# Fitting a minibinder to a bacterial Ig domain

The surface this binder covers is a patch of strands and neighboring loops, rich in tyrosine, lysine and small polar side chains. It belongs to a bacterial Ig domain-containing protein from Brevibacterium, and the binder is a helical miniprotein of 92 residues.

Target sequence: MRRSAVLVSHPILTHRAEAASKSCKVSMSNSKPRQYSNTTVKVSKVGSKAKVTTTAHYKTTKTKKSATASTKGTANLNYYISGATPGKKVKVTVTAKKGKTSWSCSTSFTPKRK

Starting binder: QSFAELFQMYLASGGRSRRLRRRLERIMRRLVREKFGPEAYFDGAQINLFFEELLAADGINVTDPRVIRHLNSLTRSVEFEERREHRRRRAQ

This is the structural model for those sequences.
């Protein structure tokens, strides 16, 4: 008897690998920065010395920054927001990696007109 | 002299040297055009990151509030001038 239907595809296996990511914590030092000013992405609860990557998702562009987390599992990444559209929420996504372990979390800020 | 060297001299002046600031703005505008081409004026966040990385590569502490403040001030000047230049060229 051939087992021609023995392979059962489970597409969620790829999602499980991504879903193995642990949660981190993140906040903005200022959630409503004026145009042409700075705000800081404050990351915590990642692995000690993990490589942290943040991405600001602007209207038409993305800006990525990286830092190594402290021994306490924290990282602060400063962002100059330029002329980002006032009132339009900018999502900030965070990933961190150390060995086979990863973390993810997100926050946002909303620019104000200067 | 390099961008990082001029920037450190400018910091040492307390950000008060108009001569050093003009030199920094000129070299920054040249480097922006070389790196980003004619469309540089539209991404001030990328311009700021580019110069932050140049400073970091030369061992400057880019988390220092004085570094951040003065780099942002310079970036804003460069963004403004590149936007003004682009508007002029488009009107031709």

Every structure and binding outcome here comes from modeling, and none is measured.

At the start, the binder's third helix meets target K62, T63 and K65, while its fourth reaches target Y36, N38, N78, S82 and K114. Both helices touch target Y80. Each variant is built on the best design so far and compared with it.

## 1. F42P

Binder F42 sits in a loop, with no lasting target contact. With proline there, the design is predicted to bind worse. Proline makes no steady contact either, so the cost may lie in how its ring constrains the loop. F42 stays.

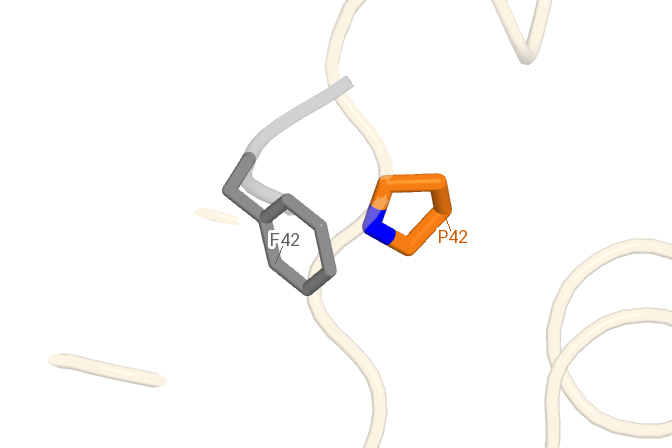
F42P, with the old binder overlaid on the new pose, the old side chain gray and the new one orange; target residues, blue in close-ups, are too distant to appear. Dashes in these pictures mark polar contacts in a single prediction; some don't hold up in repeat predictions, and the text doesn't count them.

## 2. E79D

Binder E79, in helix 4, hydrogen-bonds to target Y80 and S82 and rests against that tyrosine. Predicted affinity falls sharply with aspartate, and the edit is dropped. The complex cannot be modeled confidently, but since the charge is unchanged, the shorter side chain may simply lack the reach.

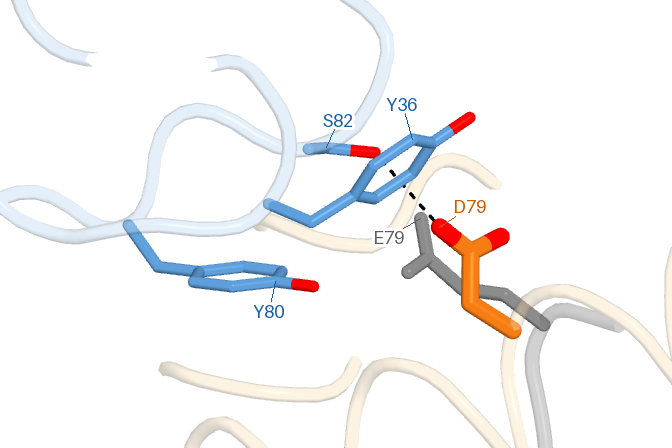
E79D beside target Y36, Y80 and S82.

## 3. F80I

Binder F80, also in helix 4, has no stable contact with the target. Isoleucine is predicted to improve binding, and the edit is kept. I80 settles against target Y36, and binder R83 hydrogen-bonds to the same tyrosine. Binder E79 adds packing with target S82 and a hydrogen bond to the target G83 backbone. The smaller hydrophobic side chain may let the helix seat more closely.

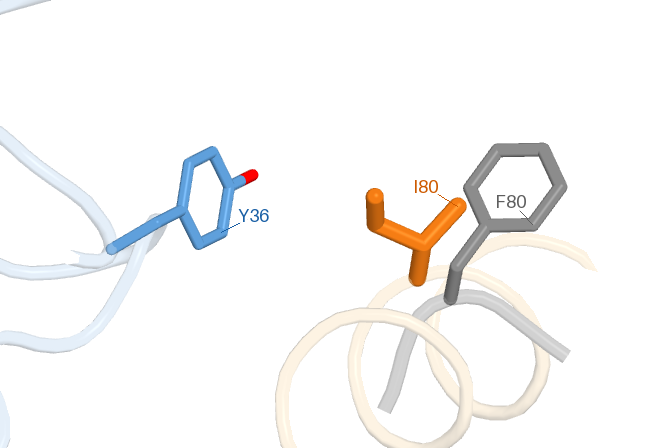
F80I beside target Y36.

## 4. D58Q

Binder D58, in helix 3, makes no sustained target contact. Predicted affinity rises when glutamine removes its negative charge, so D58Q joins F80I. Q58 does not engage the target either, and binder Q46 loses its hydrogen bond to the target K62 backbone. The contacts do not explain the gain.

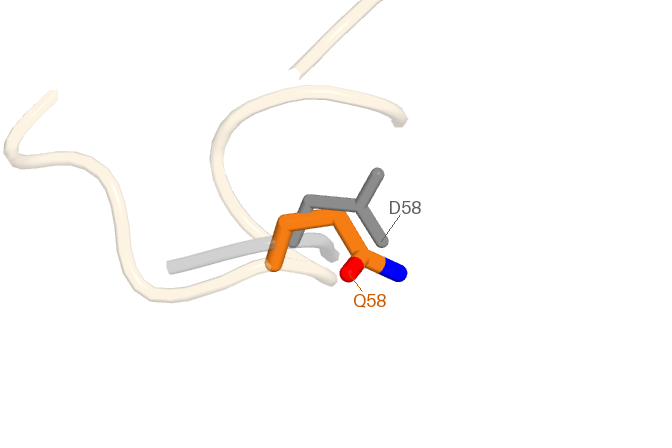
D58Q, with no target residue near enough to show.

## 5. L49N

Binder L49, in helix 3, lies against target K65. Asparagine is predicted to impair binding, so leucine stays. N49 touches target T63 and K65 and hydrogen-bonds to K65 and the K64 backbone. However, hydrogen bonds disappear between the binder G44 backbone and target S82, and between binder E79 and target G83. The new polar contacts may not repay those losses and the cost of shedding water.

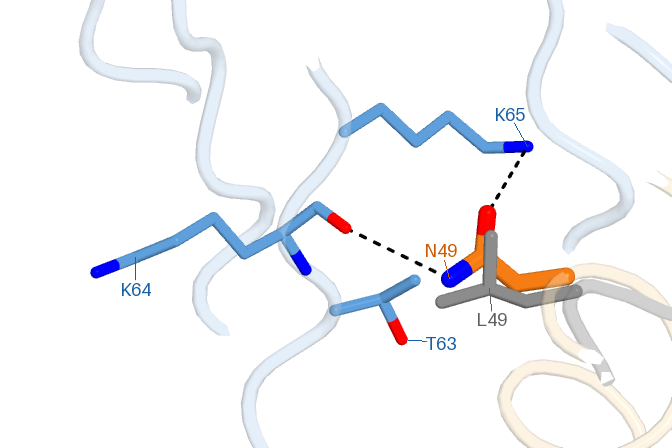
L49N with target T63, K64 and K65.

## 6. I68T

Binder I68, in helix 4, leans on target N78. The threonine variant is predicted to bind much worse and is set aside. T68 still touches the same residue, so the contacts offer no clear reason.

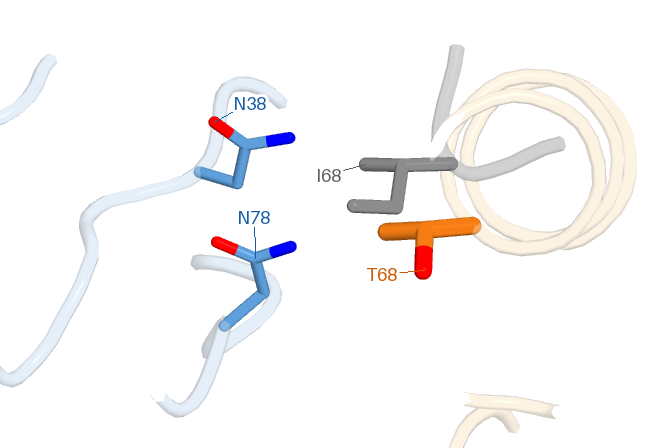
I68T near target N38 and N78.

## 7. D43N, A45S and I80F

Binder loop residue D43 rests on target S82, A45 in helix 3 grazes target T63, Y80 and S82, and binder I80 meets target Y36. With these edits together, predicted affinity falls steeply, and none is kept.

N43 hydrogen-bonds to target T61, and S45 to the target Y80 backbone. Binder F80 loses hold of target Y36, and binder E79 loses its bond to target G83. Undoing F80I plausibly contributes, though the effects cannot be separated.

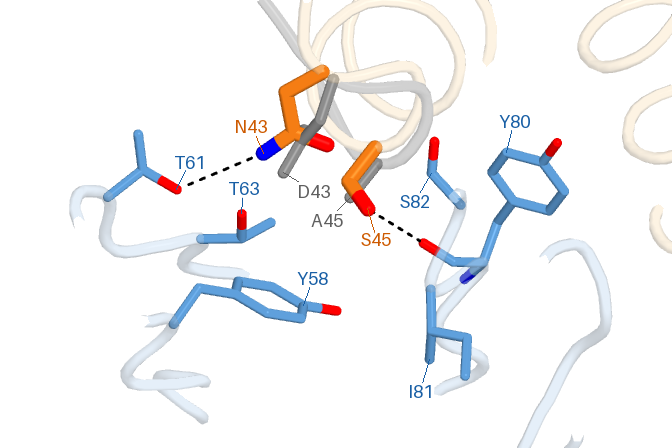
A45S and D43N among target Y58, T61, T63, Y80 and S82.

## 8. R76Q, I80W and R83L

In binder helix 4, R76 and I80 both contact target Y36, while R83 skims target A84. The combination is predicted to impair binding greatly and is discarded. Q76 keeps its contact, but W80 only brushes target Y36 and L83 has no steady partner. The bonds from binder G44 and E79 to target S82 and G83, respectively, also go. Tryptophan may be too bulky, although any of the edits could be responsible.

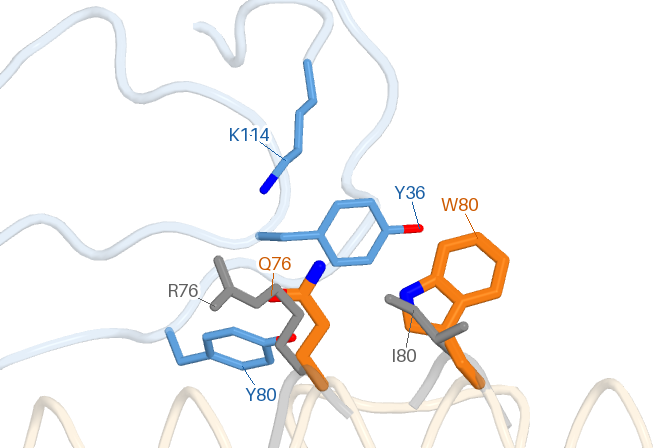
R76Q and I80W with target Y36, Y80 and K114.

## 9. N48I

Binder N48, in helix 3, sits against target Y80. With isoleucine, the design is predicted to bind far worse, so asparagine remains. No reliable arrangement of the complex emerges. A branched, nonpolar side chain may fit poorly beside this tyrosine, but that is a guess.

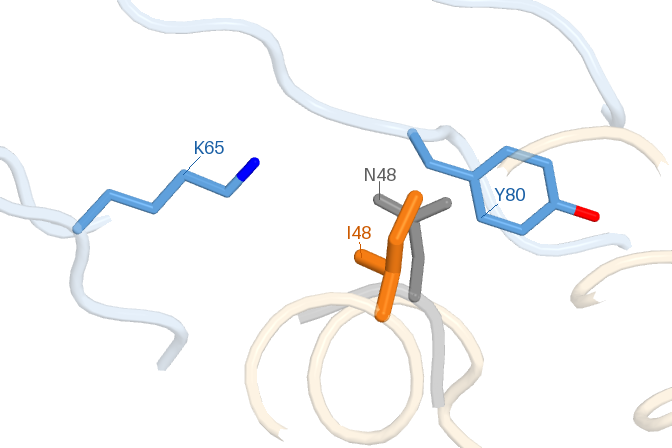
N48I near target K65 and Y80.

## 10. D43W

Binder D43 touches target S82 from its loop. Predicted affinity falls with tryptophan, and the edit is dropped. W43 lies against target T61, which also gains a hydrogen bond from binder Q46, but binder G44 loses its bond to target S82. The large ring may displace the loop.

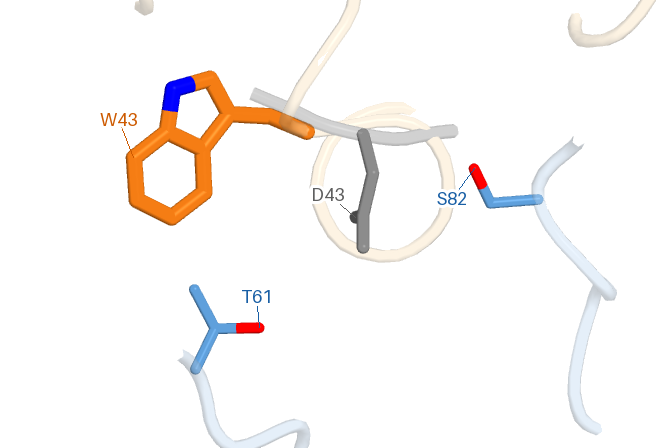
D43W with target T61 and S82.

## 11. L49M, E52D and I80V

Target K65 is held by packing from binder L49 and a salt bridge from binder E52, both in helix 3. Binder I80 contacts target Y36. This variant is predicted to bind much worse and is not kept.

M49 shifts to target T63, while D52 keeps the salt bridge and V80 still meets target Y36. Lost packing around the lysine, or the shorter reach of the other replacements, could account for the drop.

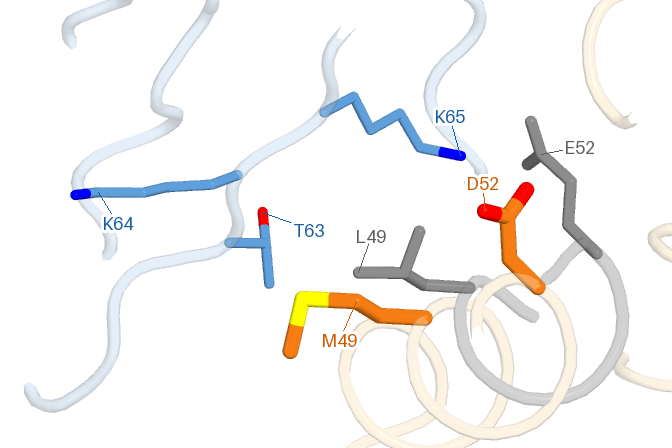
L49M and E52D beside target T63, K64 and K65.

## 12. Q46E

Binder Q46, in helix 3, now only grazes target K62 and T63. Glutamate is predicted to impair binding severely and is rejected. E46 touches and hydrogen-bonds to target T63, but other links go: binder G44 to target S82, binder I68 to target N78, and binder E79 to target G83. Despite the nearby lysines, the new charge gains no salt bridge, which may make it costly to bury.

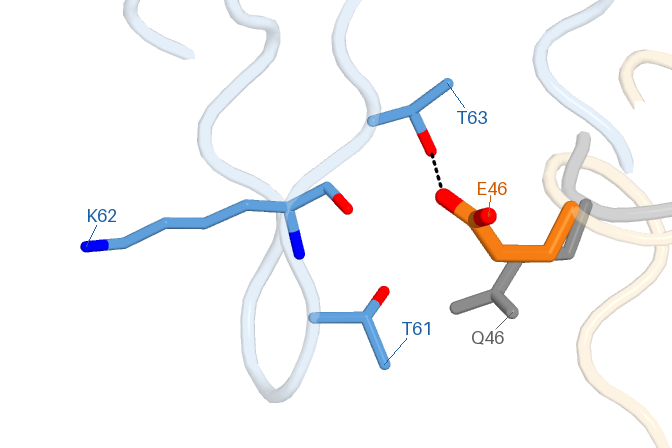
Q46E with target T61, K62 and T63.

## 13. T75V

Binder T75, in helix 4, presses against target Y80. Valine swaps its hydroxyl for a methyl, and predicted affinity falls sharply, so threonine stays. V75 keeps the tyrosine contact. The hydroxyl seems to matter in a way the contacts do not reveal.

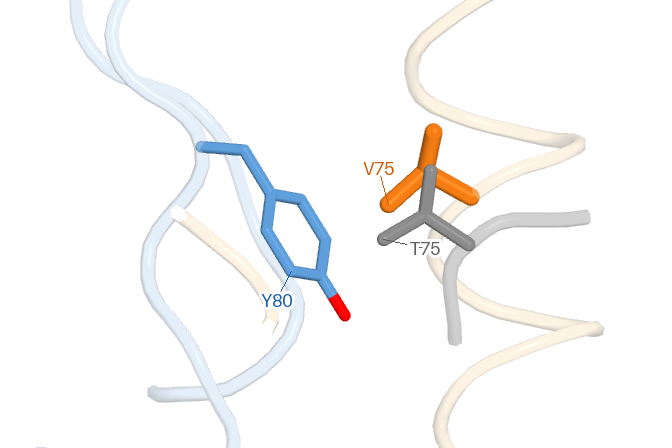
T75V beside target Y80.

## 14. Q46N, I68T and R83H

Binder Q46 lightly touches target K62 and T63, I68 rests on target N78, and R83 just reaches target A84. Together, the edits are predicted to improve binding, and this becomes the best design so far.

N46 nestles against target T63 and hydrogen-bonds to it and to the K62 backbone. T68 only skims target N38 and N78, and H83 has no lasting contact. Binder F42 and A45 gain packing with target T61 and Y58, respectively, although the G44 bond to target S82 and the E79 bond to target G83 are lost.

The shorter amide at position 46 is an appealing explanation, but no variant isolates it. I68T alone was strongly unfavorable, so its effect may be offset or altered by the other edits.

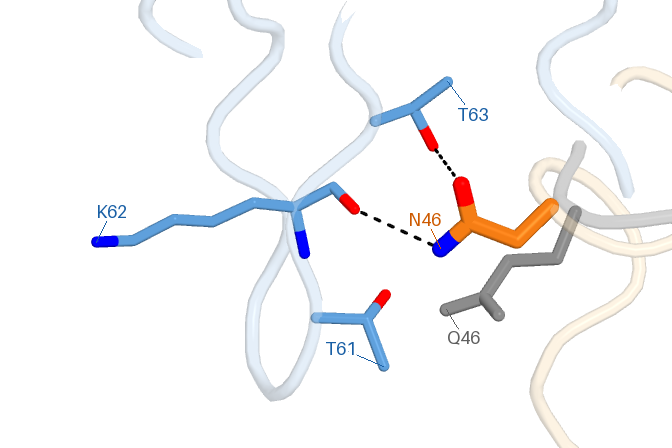
Q46N with target T61, K62 and T63.

## 15. F42P, A45T and H83R

Binder F42 now contacts target T61 and A45 contacts target Y58, while H83 has no steady partner. The variant is predicted to bind far worse and is dropped. P42 loses the loop contact, T45 keeps target Y58 and adds a hydrogen bond to target T63, and R83 brushes target Y36 and G83. Binder N46 no longer packs with target T63. Proline may distort the loop, or threonine may crowd its neighbor.

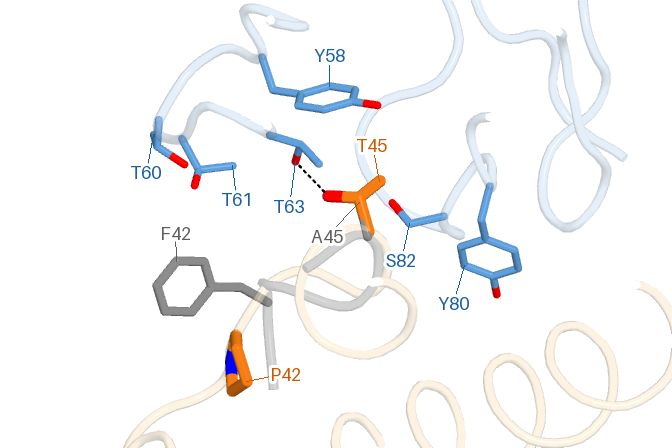
A45T and F42P among target Y58, T60, T61, T63, Y80 and S82.

## 16. F42P, N61D and H83R

Binder F42 lies against target T61, whereas binder loop residue N61 and H83 make no stable target contact. Predicted affinity falls a long way, and the edits are discarded. None of the new residues holds the target, and binder N46 again loses its packing with target T63. F42P is a reasonable suspect, having been unfavorable alone, but the other edits may contribute.

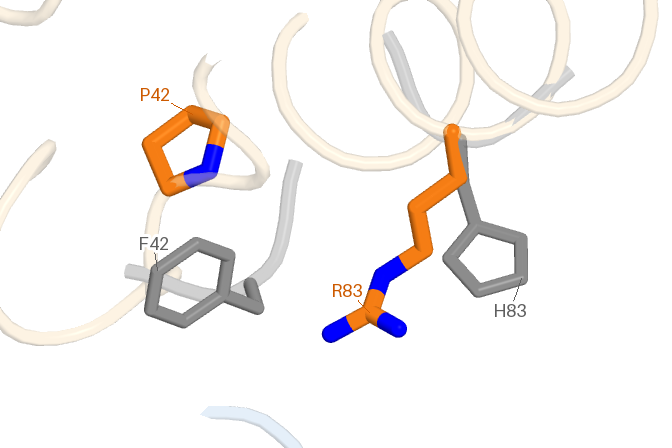
F42P and H83R, with the old binder overlaid on the new pose and no target residue close enough to show.

## What this target wants

The best design overall is variant 14, carrying Q46N, D58Q, I68T, F80I and R83H. It is predicted to bind far better than the start, and its interface is modeled with confidence.

Final binder: QSFAELFQMYLASGGRSRRLRRRLERIMRRLVREKFGPEAYFDGANINLFFEELLAAQGINVTDPRVTRHLNSLTRSVEIEEHREHRRRRAQ

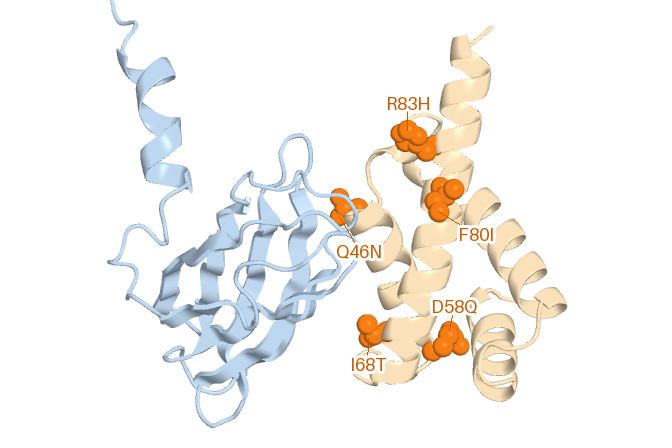
The final complex, with the target pale blue, the binder pale orange and side chains that differ from the start as orange spheres.

The predictions favor polar side chains around target Y80: binder N48, N72 and T75 against it, and a full-length glutamate at 79 bonding to it and to target S82. Even the conservative E79D and T75V carry large predicted costs. At target K65, they favor leucine at binder position 49 alongside the E52 salt bridge.

The best model also has a short, neutral amide at binder position 46 facing target K62 and T63, with F42, D43 and a small A45 covering target T61 and Y58. Binder R76 covers target Y36. Isoleucine is favored over phenylalanine at binder position 80, although its own contact with that tyrosine does not persist in the final model.

The predictions argue against proline at binder position 42, tryptophan at 43, glutamate at 46, isoleucine at 48, asparagine at 49, and I68T on its own. They also caution against chasing hydrogen bonds, since several variants gain one locally while predicted affinity falls.